Q: The target is CMP-N-acetylneuraminic acid synthetase from Gammaproteobacteria: MGDTGDILVVIPARGGSKRLPRKNVLPLAGKPLICWTIEAALEAKLNARIMVTSDDEEILAIARQYGSQGVTAYKRPDELATDTASTADVLIDAIKAEQAAGHDPKTLVLLQPTSPLRNAEDIRGALDVYREGRCENTVVTVCEVDHPTAWVGTIAEGARLEGIDLSGKRSQDYQKEYRLNGAVYVARVDWLVSSGVVFTERLCASVMQREHSVDVDELLDLRVCEAALSNQK

The starting binder is a nanobody: EVQLVESGGGLVQPGGSLRLSCAASGFTFEKYSFSWVRQAPGKGLEWVATIRVYKSSTDYVDSVKGRFTISRDNAKKSLYLQMNSLRAEDTAVYYCAKLSNGPGGPDYRGQGTLVTVSS

Backbone model:
Amino acid sequence: MGDTGDILVVIPARGGSKRLPRKNVLPLAGKPLICWTIEAALEAKLNARIMVTSDDEEILAIARQYGSQGVTAYKRPDELATDTASTADVLIDAIKAEQAAGHDPKTLVLLQPTSPLRNAEDIRGALDVYREGRCENTVVTVCEVDHPTAWVGTIAEGARLEGIDLSGKRSQDYQKEYRLNGAVYVARVDWLVSSGVVFTERLCASVMQREHSVDVDELLDLRVCEAALSNQK
Amino acid sequence: EVQLVESGGGLVQPGGSLRLSCAASGFTFEKYSFSWVRQAPGKGLEWVATIRVYKSSTDYVDSVKGRFTISRDNAKKSLYLQMNSLRAEDTAVYYCAKLSNGPGGPDYRGQGTLVTVSS
């Protein structure tokens, strides 16, 4: 298994969100949305530095509540808090801030707070895949699709549906397919900083349960997450 | 609608120079970072250089540092690669690549332009 070197966990969280205002601080089952991700990172026990990077003072104040457990609340530059700011630029800024503070991370773990049901086992599982791949390729988490991608197409002029499999083949007759769920990314720091991208040419996948793979973008998604949590008791 | 068109490739002797261009259309050029990647005959894709939106910072694979310079002109919607002190090992098809603003890698790549470095 490969050696990750020092690990930096980055939780990027802007204050602005268009479809669900203030989503990172909205309560999910009584706890701010971002807290689910911070606590999953802490519960994973990675012996890693954990940074919340944000433009927003309420989000930073929430992160500071975890300061005694090793979570850093980091104010990101304003240019990196716009709707079009690159995820890679945000992560590279976080890495450079850690280096300026005297640290030398070799592995970055990106945890998006919009995946509140991703837990400590999911994080550890992604790192296990990364180590098994000798820490060379970016690992992404995935979940099994609900429907074959052969049933996904576009609508062209004249209401024509294009790009689907016309055979009428049943869903169970397709090979299992997986989709990126956005919950965990594990990447080599030197690759990310130099290339400016998170993904290596080849990706490795860590499989998560679909019920852990809800992405929160609208209020309905929060309700789905609350229902899933109620069933877990 | 997104288009990236590379040009400026050709045959050059070792030690020579070429400047590659990439003309972009169909998107807001200045909001994205770009890379040059290359593929030598029979080999996989190799990342060469990146120019980021943030602070216009640049980075290069070690084998080209000090010889290649990536640059952009937002007014002309164009990306460039100045290649100096060319070596036979630089022979490849060179592609410009638009990087996504998400965590992933390139979302579009051009058709490429061939650079041959030979005596």

Where do they meet?

A: The site includes the target's loop from Pro77 to Ser86, helical residues such as Thr87 and Asp89, and a helix-and-loop stretch around Ser194 to Phe199. Numbering is sequential along each chain, with no antibody scheme. Every structure here is computed, and every effect reflects a model's assessment of the interface rather than a measurement. Each mutant is compared with the reference, the best design so far.

Q: What does p.Gly105Ser do in the binder's CDR3?

A: It is predicted to destabilize the complex strongly. Gly105 grazes the target's Val197 and Phe199, and the serine mutant has no reliable pose. There may be no room for a side chain.

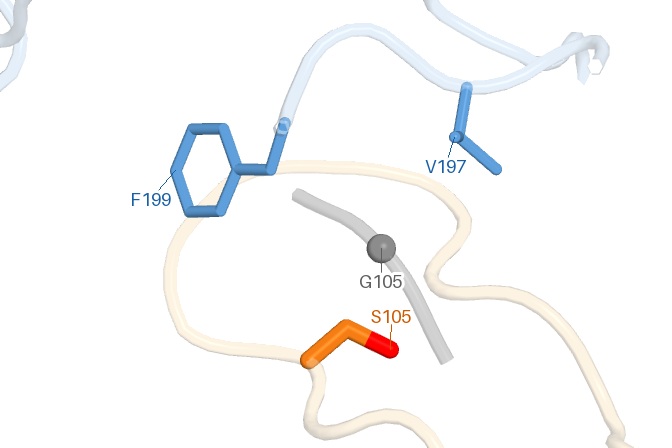
The p.Gly105Ser mutant overlaid on the reference pose, with the old residue gray, the new one orange and target Val197 and Phe199 blue. The close-ups each come from a single predicted structure, whose polar contacts are dashed; the text counts only contacts that most of the models share.

Q: And p.Arg52Pro, in CDR2?

A: A large destabilization is predicted. Arg52 lies against the target's Ile92 and forms a salt bridge with its Asp89. Proline offers neither that reach nor the charge, which may be why no convincing complex emerges.

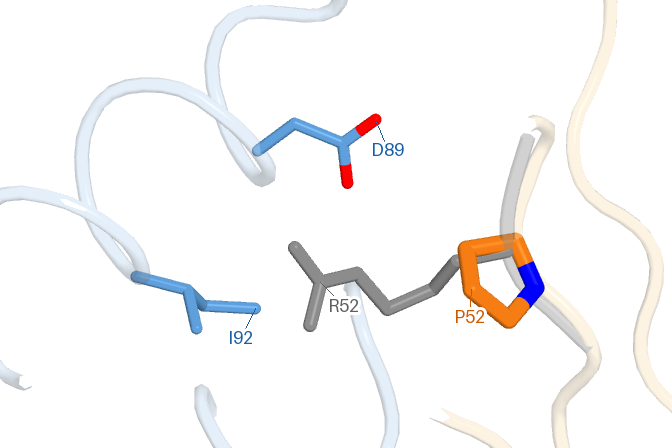
The p.Arg52Pro mutant overlaid on the reference pose, beside target Asp89 and Ile92.

Q: How does p.Leu99Asn fare in CDR3?

A: It is predicted to destabilize the complex severely. Leu99 makes a hydrophobic contact with the target's Val197. Polar asparagine is probably a poor partner for valine, and the mutant's placement is uncertain.

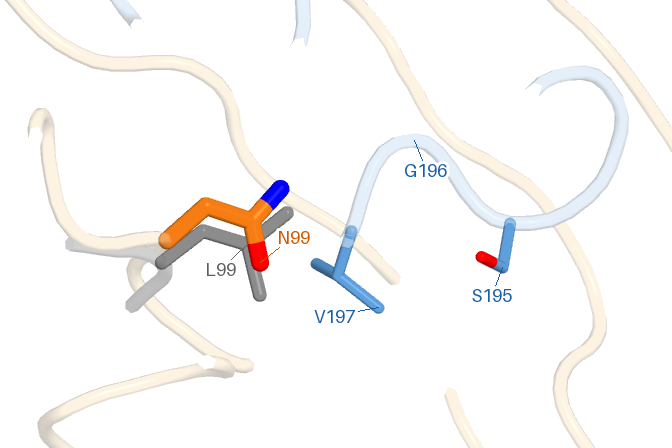
Mutation p.Leu99Asn with target Ser195, Gly196 and Val197.

Q: What about p.Gly105Asn?

A: Strong destabilization is predicted. Glycine's light contact with the target's Val197 and Phe199 gives way to an unreliable pose, as with serine. Either its small size or its backbone freedom seems to matter.

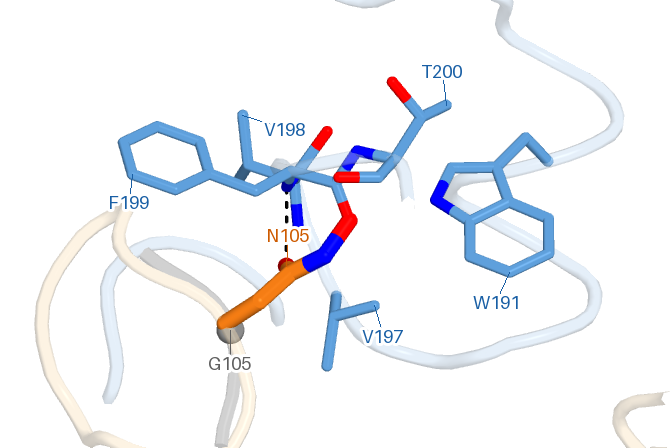
Mutation p.Gly105Asn with target Trp191 and Val197 to Thr200.

Q: What happens with p.Tyr54Phe in CDR2?

A: It is predicted to destabilize the complex. Tyr54 rests on the target's Glu79, Leu80 and Asp89. Phenylalanine keeps Glu79 and Leu80 but trades Asp89 for Pro77 and Asp93. The hydroxyl may help seat the ring in these acidic surroundings.

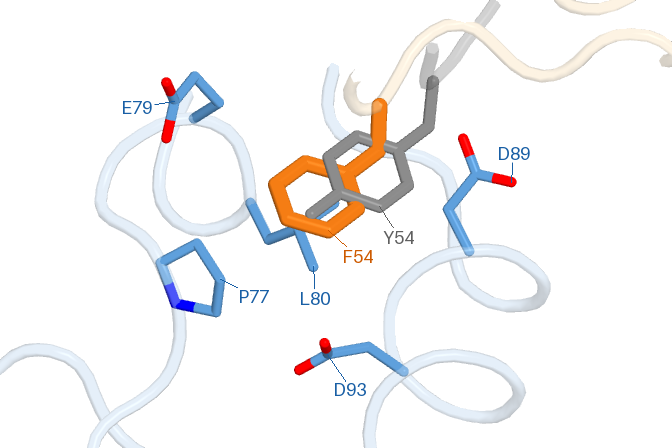
Mutation p.Tyr54Phe with target Pro77, Glu79, Leu80, Asp89 and Asp93.

Q: And p.Asn101Pro in CDR3?

A: The predicted destabilization is large. Asn101 lies against the target's Ser86 and hydrogen-bonds to the backbone of target Thr84, while its own backbone bonds to target Thr87. Proline lacks both the side-chain amide and the backbone NH, plausibly explaining why the mutant cannot be placed with confidence.

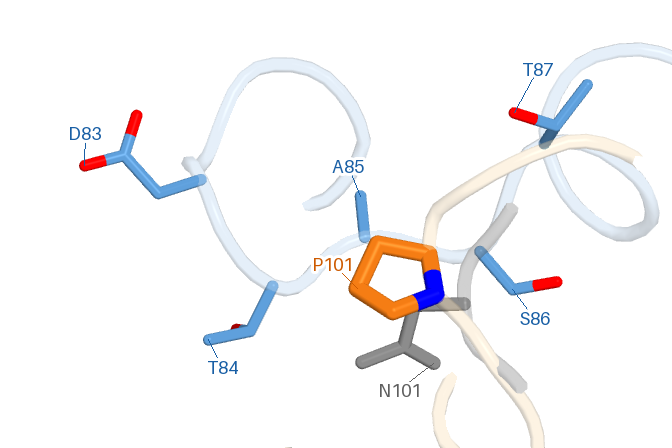
Mutation p.Asn101Pro with target Asp83 to Thr87.

Q: What does p.Asn101Lys do?

A: This too is predicted to destabilize the complex greatly, leaving no dependable pose. Lysine keeps the backbone NH, so the short amide that reaches the target's Thr84 appears important in itself.

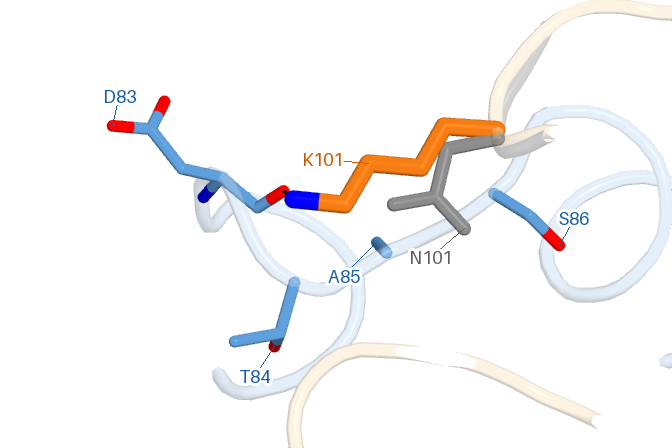
Mutation p.Asn101Lys with target Asp83 to Ser86.

Q: How about p.Lys31Glu in CDR1?

A: It is predicted to stabilize the complex, and this mutant becomes the reference. Both side chains lean on the target's Thr84, so the contacts do not explain the gain. A negative charge might suit the wider surroundings, but that is conjecture.

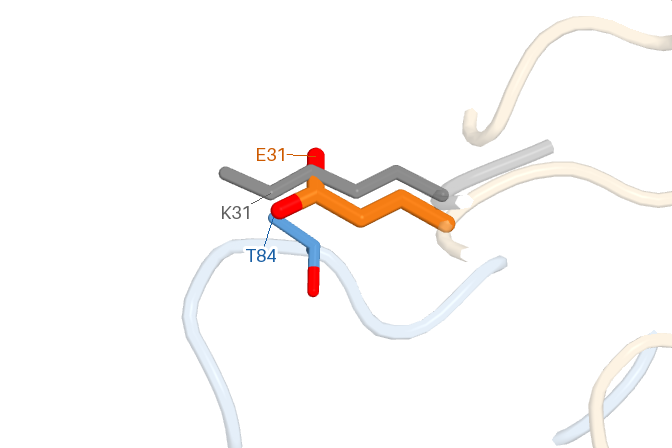
Mutation p.Lys31Glu with target Thr84.

Q: With Glu31 carried forward, what does p.Gly102Asp do in CDR3?

A: It is predicted to destabilize the complex sharply. Glycine and aspartate both just brush the target's Thr87, and the binder's Pro103 even gains contact with target Leu110. The cause is not evident from these contacts, though the loop may need glycine's flexibility.

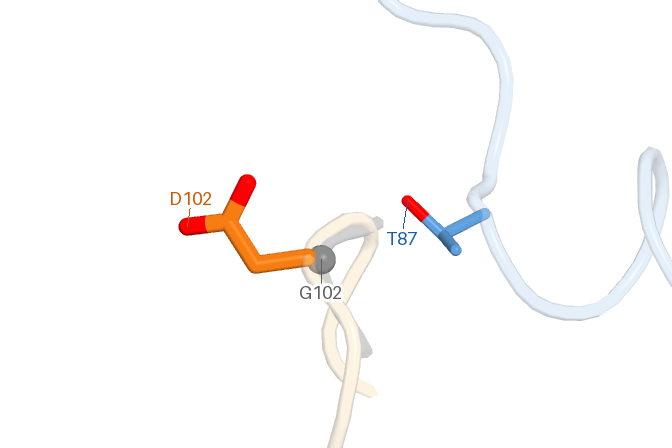
Mutation p.Gly102Asp with target Thr87.

Q: And p.Tyr54Lys?

A: Severe destabilization is predicted. In this reference, Tyr54 contacts the target's Glu79, Leu80 and Asp89, and its backbone hydrogen-bonds to that aspartate. Lysine yields no trustworthy pose, suggesting that a complementary charge cannot replace the ring.

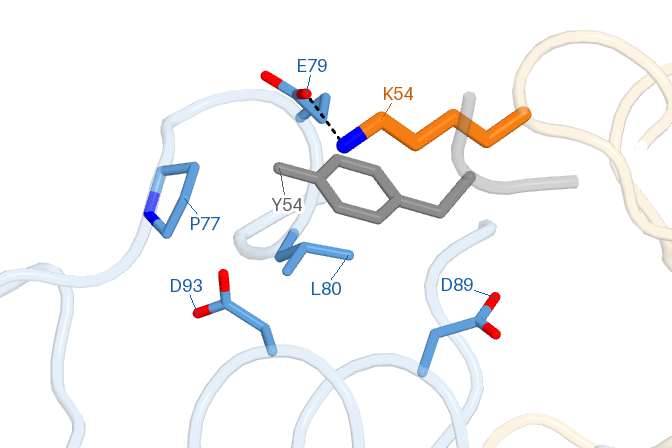
Mutation p.Tyr54Lys with target Pro77, Glu79, Leu80, Asp89 and Asp93.

Q: What comes of p.Pro103Phe in CDR3?

A: The complex is predicted to be much less stable. Pro103 nestles against the target's Thr87 and Tyr185, whereas the mutant has no well-defined placement. Phenylalanine may be too bulky, or the loop may miss proline's rigidity.

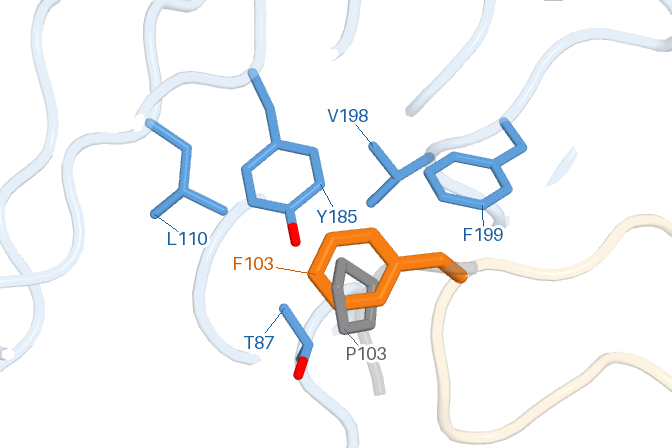
Mutation p.Pro103Phe with target Thr87, Leu110, Tyr185, Val198 and Phe199.

Q: And next door, p.Gly104Ala?

A: It is predicted to destabilize the complex strongly. Gly104 skims the target's Val197, Val198 and Phe199. Adding just a methyl group makes the pose uncertain, hinting at a tight fit or a backbone shape that favors glycine.

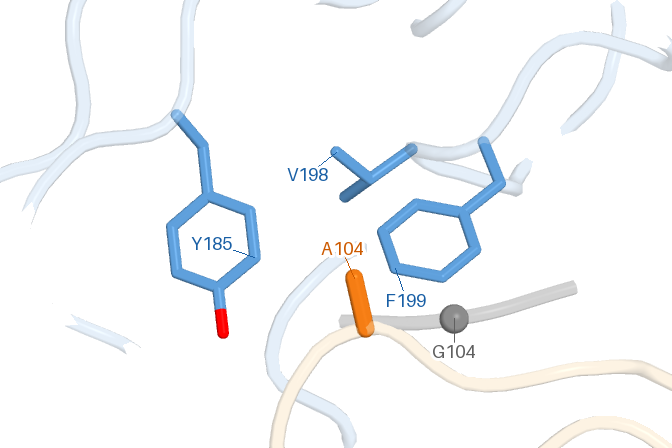
Mutation p.Gly104Ala with target Tyr185, Val198 and Phe199.

Q: How does p.Leu99Val compare with the reference?

A: A large destabilization is predicted, with no reliable pose. Valine is hydrophobic but shorter, and it branches nearer the backbone. Together with the asparagine result, this suggests that meeting the target's Val197 takes leucine's shape as well as its nonpolar character.

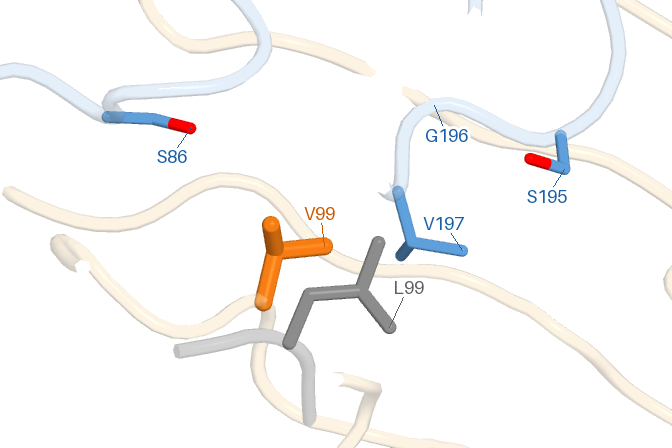
Mutation p.Leu99Val with target Ser86, Ser195, Gly196 and Val197.

Q: What about p.Tyr54Leu?

A: It is predicted to destabilize the complex greatly. No convincing arrangement replaces tyrosine's contacts with the target's Glu79, Leu80 and Asp89. Since phenylalanine carries a milder penalty than leucine or lysine, a flat aromatic ring seems to fit best.

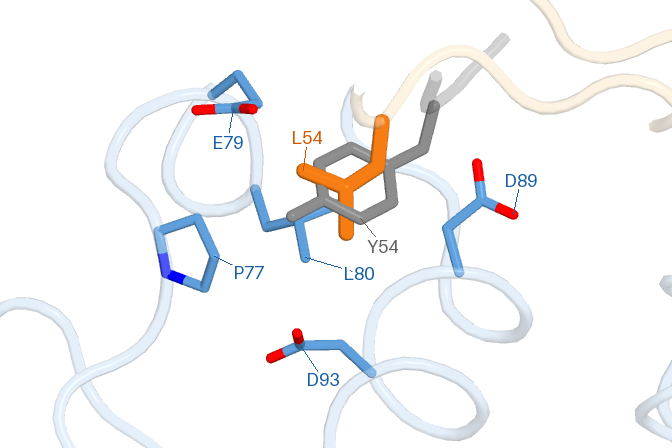
Mutation p.Tyr54Leu with target Pro77, Glu79, Leu80, Asp89 and Asp93.

Q: What does p.Ser33Asn do in CDR1?

A: The mutation is predicted to stabilize the complex, and it joins Glu31 in the reference. Ser33 hardly reaches the target's Asp89, while Asn33 hydrogen-bonds to it. The longer side chain probably brings a donor within range of the carboxylate.

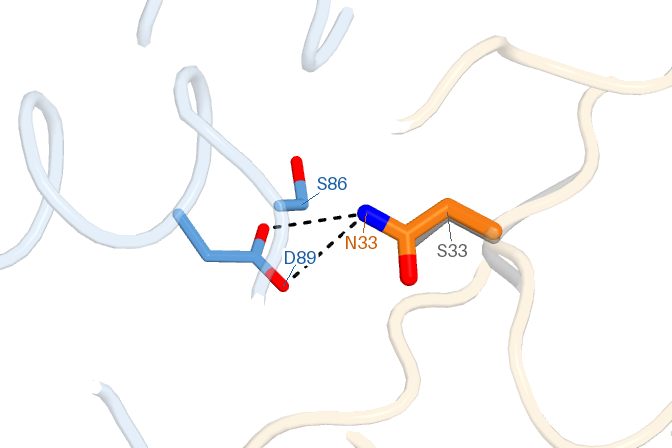
Mutation p.Ser33Asn with target Ser86 and Asp89.

Q: And p.Gly104Phe?

A: Strong destabilization is predicted. Phenylalanine presses against the target's Leu180 and Phe199, where glycine only skims Val197 to Phe199. As with alanine, a side chain may disturb the loop's fit, at a cost that added contact does not repay.

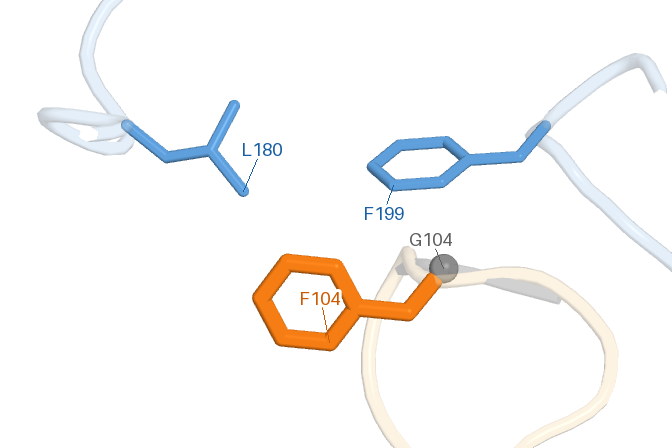
Mutation p.Gly104Phe with target Leu180 and Phe199.

Q: How does p.Ser57Ala fare in CDR2?

A: It is predicted to stabilize the complex and is kept. Neither residue makes a lasting contact with the target. However, the binder's Arg52 is no longer close to the target's Lys96, so the benefit may come indirectly from less repulsion between positive charges.

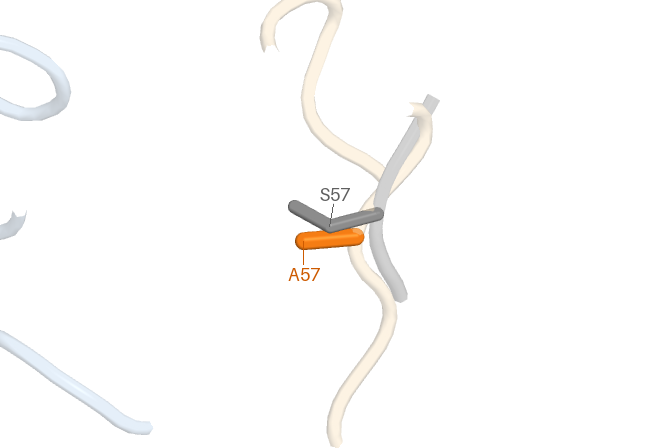
Mutation p.Ser57Ala, with no target residue near enough to draw.

Q: Which design ranks best overall?

A: The one combining p.Lys31Glu, p.Ser33Asn and p.Ser57Ala: EVQLVESGGGLVQPGGSLRLSCAASGFTFEEYNFSWVRQAPGKGLEWVATIRVYKSATDYVDSVKGRFTISRDNAKKSLYLQMNSLRAEDTAVYYCAKLSNGPGGPDYRGQGTLVTVSS

Its interface is modelled with confidence, and its complex is predicted to be far more stable than the starting one.

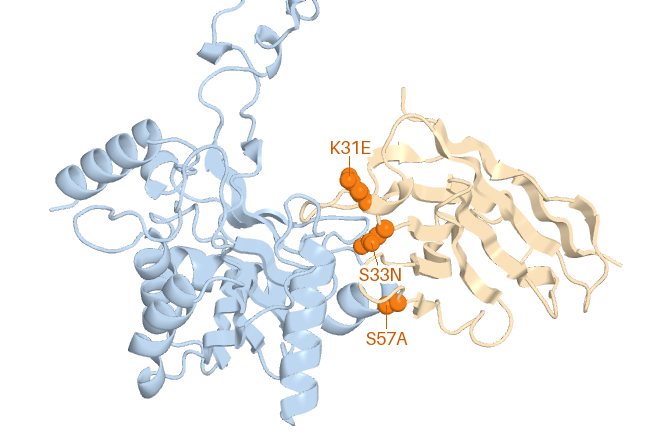
The whole final complex, with the target pale blue, the binder pale orange and side chains that differ from the start as orange spheres.

Q: So what does this target want from a binder?

A: The predictions favor surrounding the target's Asp89 with a salt bridge from the binder's Arg52, a hydrogen bond from Asn33 and the aromatic ring of Tyr54. In CDR3, they favor Leu99 against target Val197, the amide and backbone of Asn101 bonding to target Thr84 and Thr87, and compact Pro103 against target Tyr185.

The binder's Trp47, Thr50 and Asp59 cover the target's Ser194 and Ser195, although no mutant tests them. Glutamate at binder position 31 and alanine at 57 are preferred for less certain reasons.

The predictions argue against proline at binder positions 52 or 101, removing the ring at 54, and a shorter or polar side chain at 99. They also favor leaving the binder's Gly102, Gly104 and Gly105 alone: these residues hardly touch the target, yet every replacement tried is predicted to destabilize the complex strongly.